# Mutations in a minibinder against a DUF35 domain-containing protein

The starting design is a 66-residue minibinder that rests a helix and a neighboring set of strands against a DUF35 domain-containing protein from Mycobacteriales. All structures and binding outcomes described here come from computation, not experiment.

Target: MTGSYGDRDSTTWWQALERQQLQVQQCTCGVLRWAPRALCNVCGSFDWEWFTTEGTGTVVTWTVTHRAFSPGTAVPFVVVLIRLDAGENLLLPGGWTGDTHGSDLTVGLKVVAEFTSSAPTDGDPSTLIRWRPQNQAN

Starting design: SFYFRYKDYKFVLDDDNRLVVYDDKGEKVYIYELDEDEDIEVAFLRAAQEAMFYIENGEVYLYYNN

In silico complex, binder last:
């Protein structure tokens, strides 16, 4: 058993993030789904392809963490739950590039994916998905 | 401890530096020990995304640790 992130279809998904692409599965019947699974729950097919989304969505909810586990770790940090524009049932959690207390978040806020390099160690996938307000006027 | 919910699952960052995922019956379905040398935000987010590849297929992953 390997300890890597991506022993299954996840490897391809993580590699797409490194190319700044957020992908979901599209069944041969046309249904888009996240998170990945073997069987389409609409038509029962095992056949699918990766579909590259626009990387846009809206905020459903968020949670702010206040716990630090090591010196120098930035706290608090935010986990957002995003509904992708590509499909109403496409929900995924990710990071937040805005205020670490979540003060700039509201339900329904329009957001766009940002692909950030944050892994410092040997050979492991370095790119995470984080979200920022779409069309923000900083 | 910190947690967020994703569908019917509860993703917990516990006091032992682990990602623990509970189903809607309160059963642990995924346990992963986070790398203590990594930024906790990065480690937790990466582990959470990876766990979703397992739990959406009904898989239980209590064995894996580093």
């Amino acid at each position: 058993m390997t300890g890597s992130y991506g022993d299954r279809d996840s490897t391809t998904w993580w590699q797409a993030l490194e190319r700044q692409q957020l992908q979901v599965q599209q069944c041969t019947c046309g249904v888009l789904r996240w998170a990945p699974r073997a069987l389409c729950n609409v038509c029962g097919s095992f056949d699918w392809e990766w579909f590259t989304t626009e990387g846009t969505g809206t905020v459903v909810t968020w949670t702010v963490t206040h716990r630090a586990f090591s010196p120098g770790t930035a706290v608090p940090f935010v986990v957002v739950l995003i509904r992708l524009d590509a499909g109403e049932n496409l929900l995924l959690p990710g990071g937040w590039t805005g205020d670490t207390h979540g003060s700039d978040l509201t339900v329904g806020l329009k957001v766009v994916a940002e692909f950030t390099s944050s892994a410092p160690t040997d050979g492991d996938p370095s790119t995470l998905i984080r979200w920022r307000p779409q069309n923000q006027a900083n | 401890s910190f947690y967020f919910r994703y569908k019917d699952y509860k993703f917990v960052l516990d006091d032992d530096n682990r990602l623990v995922v509970y189903d809607d019956k309160g059963e642990k379905v995924y346990i992963y020990e986070l790398d203590e040398d990594e930024d906790i935000e990065v480690a937790f987010l990466r582990a959470a995304q990876e766990a979703m590849f397992y739990i959406e297929n009904g898989e239980v992953y209590l064995y894996y640790n580093n």

The binder's F2, F4 and L45 gather around target V79. Further along the helix, Q49 and F53 meet a tryptophan-rich target patch formed by W13, W14 and W34. Binder L13 and I40 touch F69 in a target loop. Each candidate is made from, and compared with, the current lead, initially this design.

## 1. Candidate F2N, N17I, L45Y

Computed binding goes down sharply. N2 keeps little of the phenylalanine's packing on the target's T63–T65 strand, and the bulkier Y45 trades target L128 for G94 and G95 as the binder shifts. Position 17 makes no lasting contact either way, so the other two mutations are likelier causes.

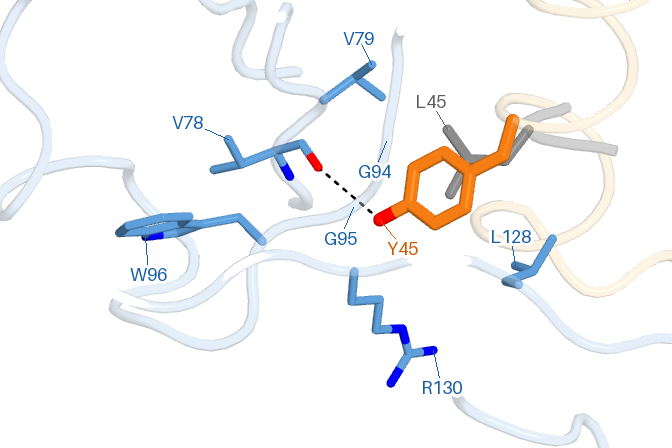
L45Y near target V79, G94, G95 and L128, with the old side chain gray, the new one orange and target residues blue. Only one of the repeated predictions is pictured each time, with dashes for its possible hydrogen bonds; the text goes by what most predictions agree on, which may be fewer bonds.

## 2. Candidate I40P, L45T, E50K

This is a much poorer predicted binder, and it cannot be placed reliably on the target. The mutations shrink a hydrophobic contact with target V79 and L128, reverse a charge beside target W14 and put proline in the helix. Any of these could contribute.

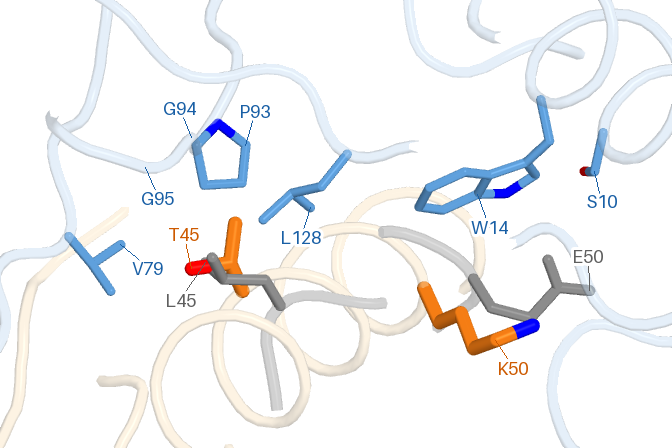
L45T and E50K with target S10, W14, V79 and L128.

## 3. Candidate L13N

L13N alone is predicted to destabilize the complex severely, leaving its arrangement uncertain. The leucine, on the binder's second strand, lies against target F69. Polar asparagine probably suits that ring poorly and may also unsettle the binder's fold.

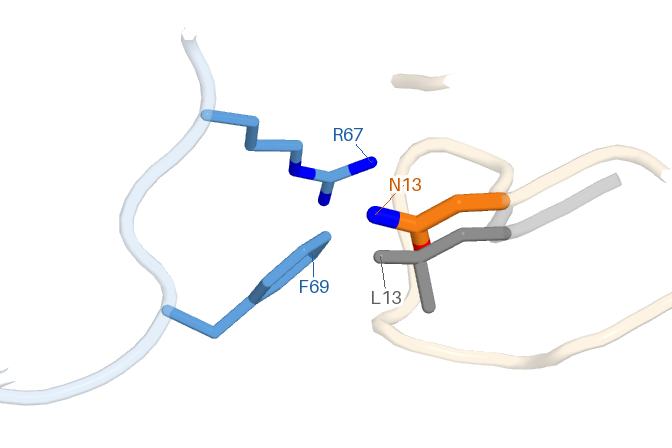
L13N beside target R67 and F69, with the variant laid onto the earlier design's pose.

## 4. Candidate F2N, F4M, I40P

Computed binding drops steeply. N2 only grazes target T63, M4 leaves target P93 for T61, W62 and L81, and P40 moves from target F69 to T73 and F77. The binder shifts, perhaps because both aromatic anchors near its N-terminus are gone.

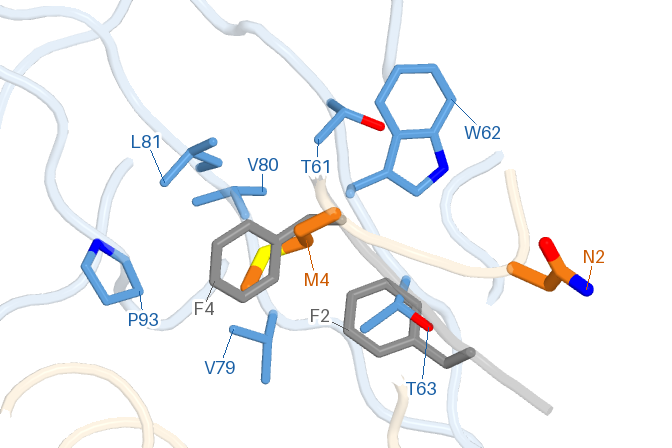
F4M and F2N near target T61, T63, V79 and L81, with the old binder laid onto the new pose.

## 5. Candidate Q49V

Q49V gives a better predicted binder and becomes the current lead. Valine, in the helix, gives up glutamine's hydrogen bond to the target P93 backbone but keeps target W13 and W14 and adds W34. Binder F44 also gains contact with target V79. A compact nonpolar side chain appears to suit these indole rings better than an amide does.

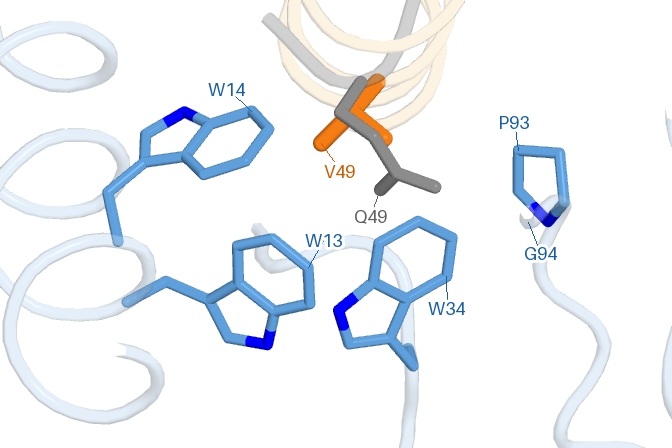
Q49V among target W13, W14, W34 and P93.

## 6. Candidate D39M, E41D, F53Q

Computed binding goes down. The shorter D41 loses the salt bridge to target R130. Q53 hydrogen-bonds to target S10 but abandons W13, W34 and A35, while M39 merely brushes target G72. The new polar bonds apparently do not repay these losses.

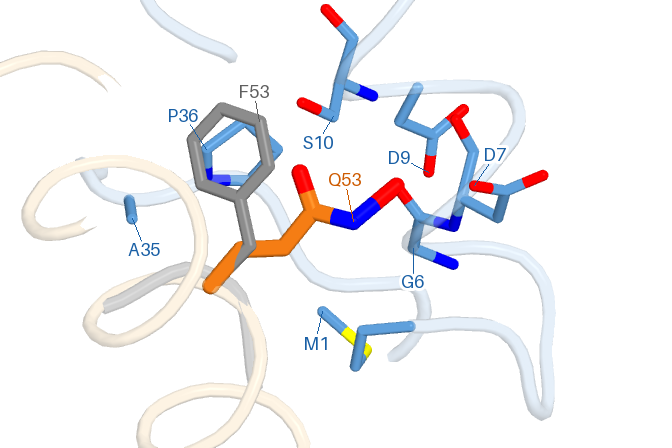
F53Q near target S10, A35 and P36.

## 7. Candidate Y6I, N17L, F53E

The predicted complex is far less stable and has no dependable binding mode. Y6I removes a ring that lay on target L91, and F53E puts a charge where phenylalanine covered target W13, W34 and P36. Burying that charge could be costly, although its effect is not isolated.

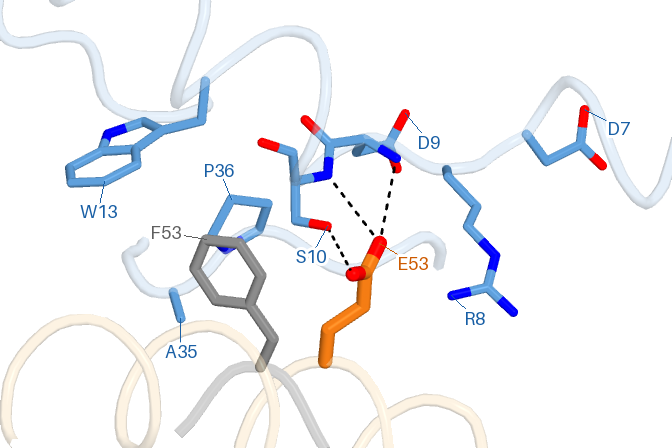
F53E with target S10, W13, A35 and P36.

## 8. Candidate D39S, M52Q, N57D

A much poorer predicted binder results. Q52 loses methionine's packing on target W34 and P93, and D57 leaves target P36 and R37 for N89. S39 hydrogen-bonds to target D124, but the binder shifts, plausibly because the far end of the helix has lost its hold.

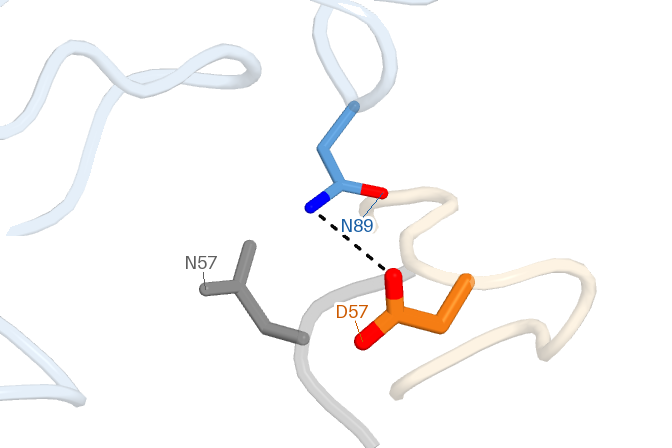
N57D beside target N89, with the old binder laid onto the new pose.

## 9. Candidate K7E, L45Y, R46I

These mutations are predicted to destabilize the complex strongly. E7 removes a likely repulsion from target R37, and I46 packs against target W14, P125 and L128. However, Y45 loses target V79, and the salt bridge from binder E41 to target R130 breaks. Tyrosine may be too large for position 45.

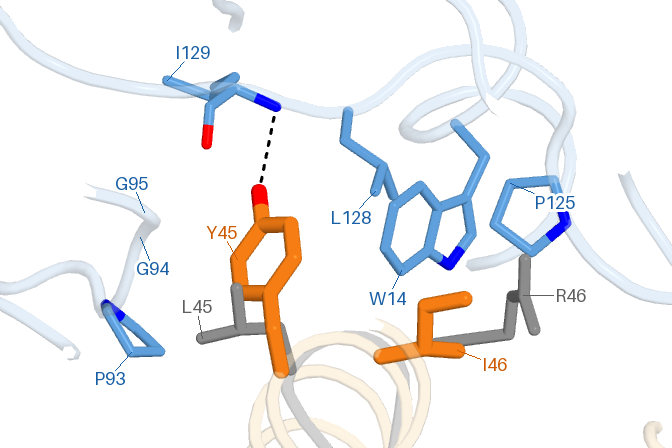
L45Y and R46I near target W14, P93, G94, P125 and L128.

## 10. Candidate F44Y, E50A, N57T

Computed binding falls a long way. Y44 still meets target V79, but A50 cannot hydrogen-bond to target S10 or W14, and T57 loses the bond to the target P36 backbone. Binder F2 and R46 also lose packing, so the cost may be spread across the interface.

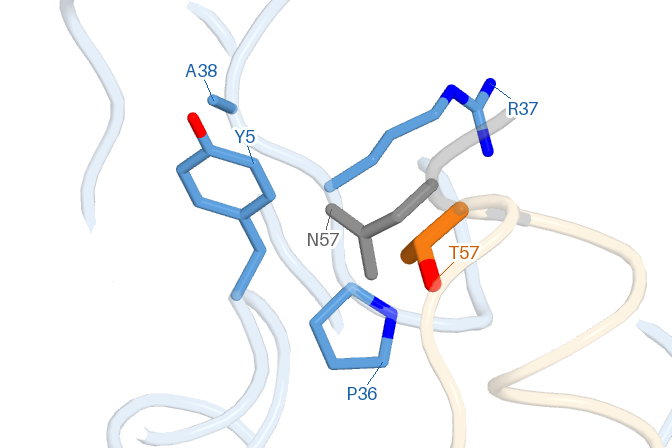
N57T near target Y5, P36 and R37.

## 11. Candidate F53M

Predicted binding is essentially unchanged, and the mutation is not kept. Methionine loses target W34 but preserves the packing on S10, W13, A35 and P36. A large nonpolar side chain seems sufficient here even without a ring.

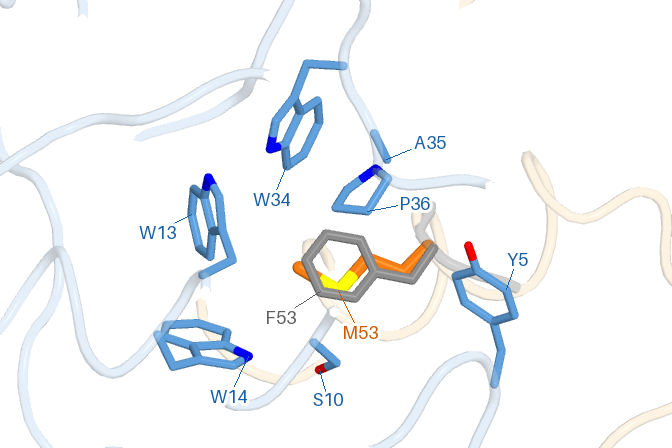
F53M among target S10, W13, W34, A35 and P36.

## 12. Candidate L45I, F53Y, E56R

This candidate is a far poorer predicted binder. I45 loses target V79, Y53 retains only target A35 and P36, and R56 exchanges the salt bridge with target R37 for contact with W34. The binder shifts, possibly reflecting both altered packing and a positive charge introduced near R37.

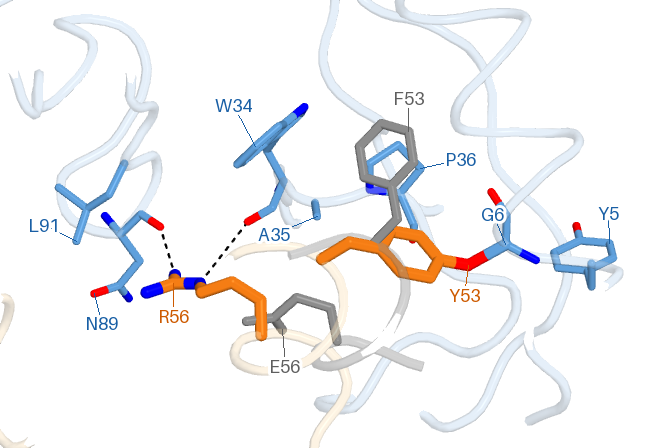
F53Y and E56R near target W34, A35 and P36.

## 13. Candidate N17D

Computed binding holds steady, and the current lead stays. On the binder's third strand, aspartate forms a salt bridge with target R67 and touches F69, where asparagine had no lasting partner. The cost of stripping water from the charges may offset the gain.

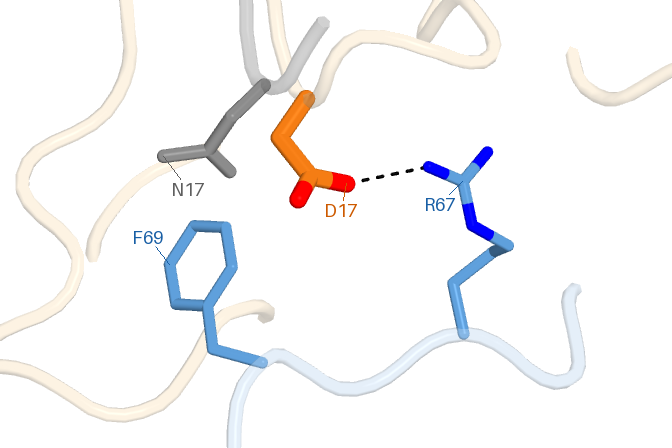
N17D beside target R67 and F69.

## 14. Candidate N17D, I40A, M52I

Together these are predicted to stabilize the complex, and all three enter the current lead. D17 again pairs with target R67, while I52 keeps the contacts with target W34 and P93. A40 leaves target F77 for F69 and T73, and its backbone hydrogen-bonds to target S70 and T73. Binder L34, E38 and D39 also engage this loop, perhaps because alanine allows a closer approach. N17D alone made no clear difference, and the other two mutations are not tested separately.

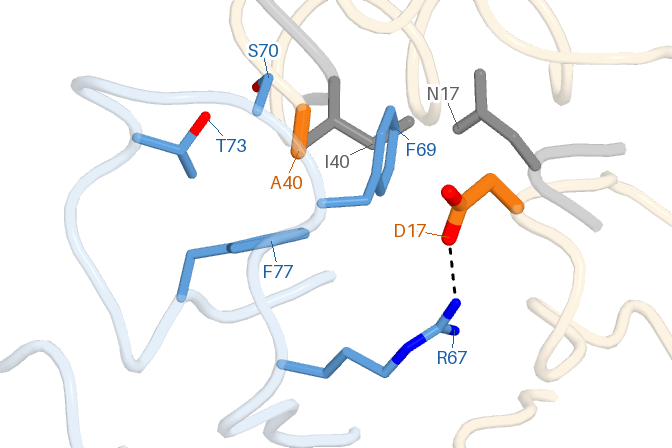
I40A and N17D near target R67, F69, S70, T73 and F77.

## 15. Candidate F2Q

With F2Q, computed binding goes down. Phenylalanine covers target T63, V64, T65 and V79, whereas glutamine only skims the strand and misses V79. This isolated change suggests that the site needs a broad nonpolar face, consistent with the candidates carrying F2N.

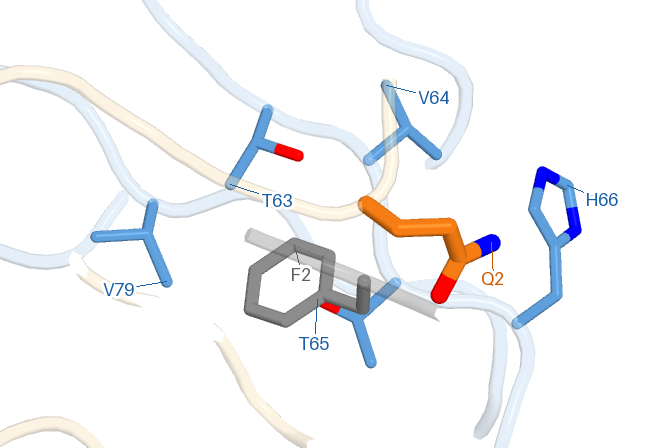
F2Q near target T63, V64, T65, H66 and V79.

## 16. Candidate E50Q

E50Q leaves the predicted stability about where it was and is not adopted. Glutamine loses the hydrogen bond to target W14 and only lightly touches W14 and P125. Neither that bond nor the charge appears essential in the current lead.

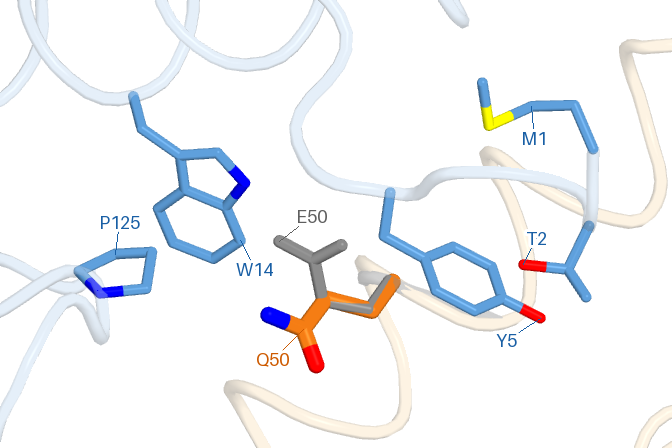
E50Q near target W14 and P125.

## 17. Candidate F2N, F4M, E59K

Computed binding declines markedly. N2 scarcely reaches target T63, and M4 keeps target P93 but loses T63 and V79. Position 59 has no lasting target contact with either charge, which points to the missing phenylalanines as the probable cause.

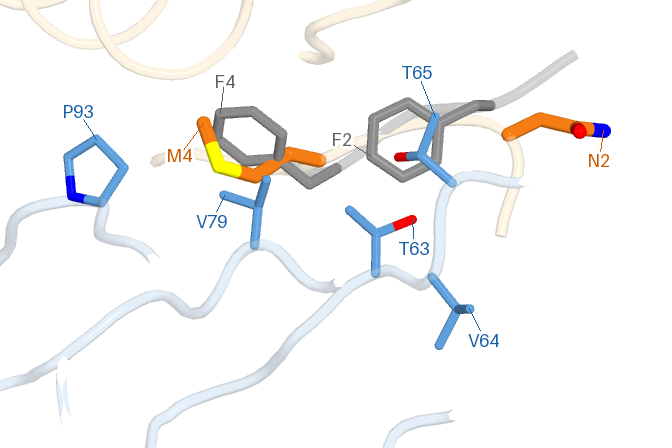
F4M and F2N near target T63, T65, V79 and P93.

## 18. Candidate Y54W

The predicted binding is comparable to that of the current lead, which is retained. Neither ring at this helix position makes a lasting target contact, so the extra bulk probably has nothing to pack against.

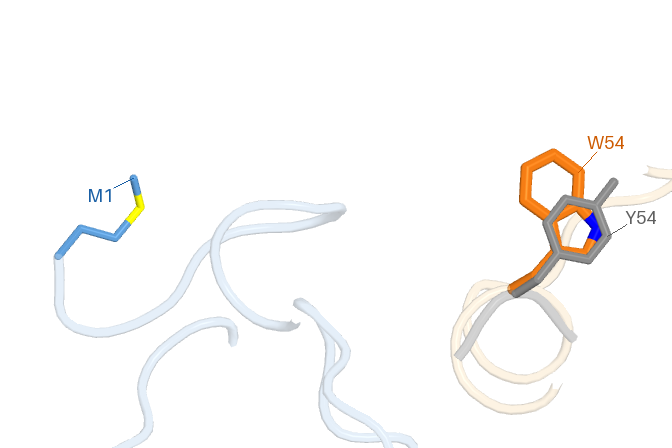
Y54W with target M1.

## 19. Candidate A40M

Computed binding barely moves, and alanine stays. M40 gives up target F69, S70 and T73 for a light touch on F77, and neighboring loop contacts also disappear. Binder Y6 meanwhile gains contacts with target W34, L91 and P93, which may compensate. A small residue at position 40 is therefore not the only workable option.

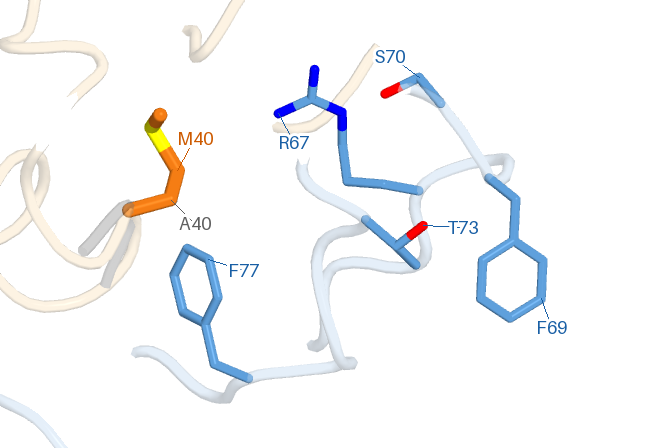
A40M near target F69, S70, T73 and F77.

## Final design and target preferences

The best design is candidate 14, carrying N17D, I40A, Q49V and M52I. It is a far better predicted binder than the starting design, and its interface is modelled with confidence.

Final design: SFYFRYKDYKFVLDDDDRLVVYDDKGEKVYIYELDEDEDAEVAFLRAAVEAIFYIENGEVYLYYNN

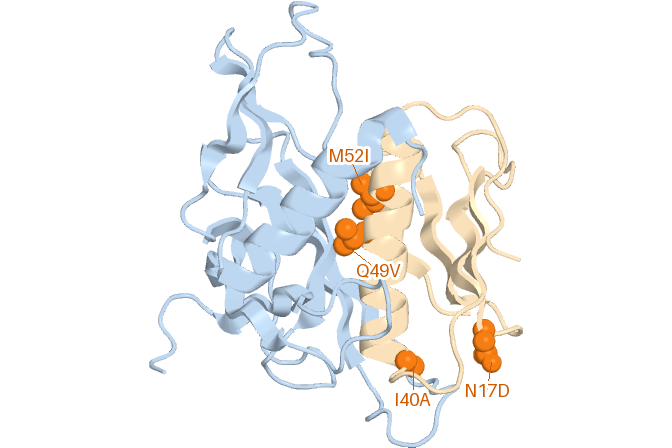
The final complex, with the target pale blue, the binder pale orange and side chains that differ from the start as orange spheres.

The predictions favor nonpolar coverage of three target regions. Around the target's T63–T65 strand, V79 and P93, they favor binder F2, F4 and L45, with direct evidence only for F2. At target W13, W14 and W34, they favor compact valine at binder position 49, isoleucine or methionine at 52, and phenylalanine or methionine at 53. At target F69, they favor binder L13, while position 40 accepts either alanine or methionine.

Polar contacts border these regions. Binder D17 pairs with target R67, E41 pairs with target R130, and N57 bonds to the target P36 backbone, though none is shown to improve predicted binding alone. Binder positions 50 and 54 tolerate conservative changes.

The predictions disfavor polar amides at binder positions 2 and 13. With less certainty, because the mutations came in combinations, they also disfavor replacing L45, introducing proline at 40, and placing polar or charged side chains at 52 or 53. Against this target, a new hydrogen bond or salt bridge seems a poor trade for lost hydrophobic packing.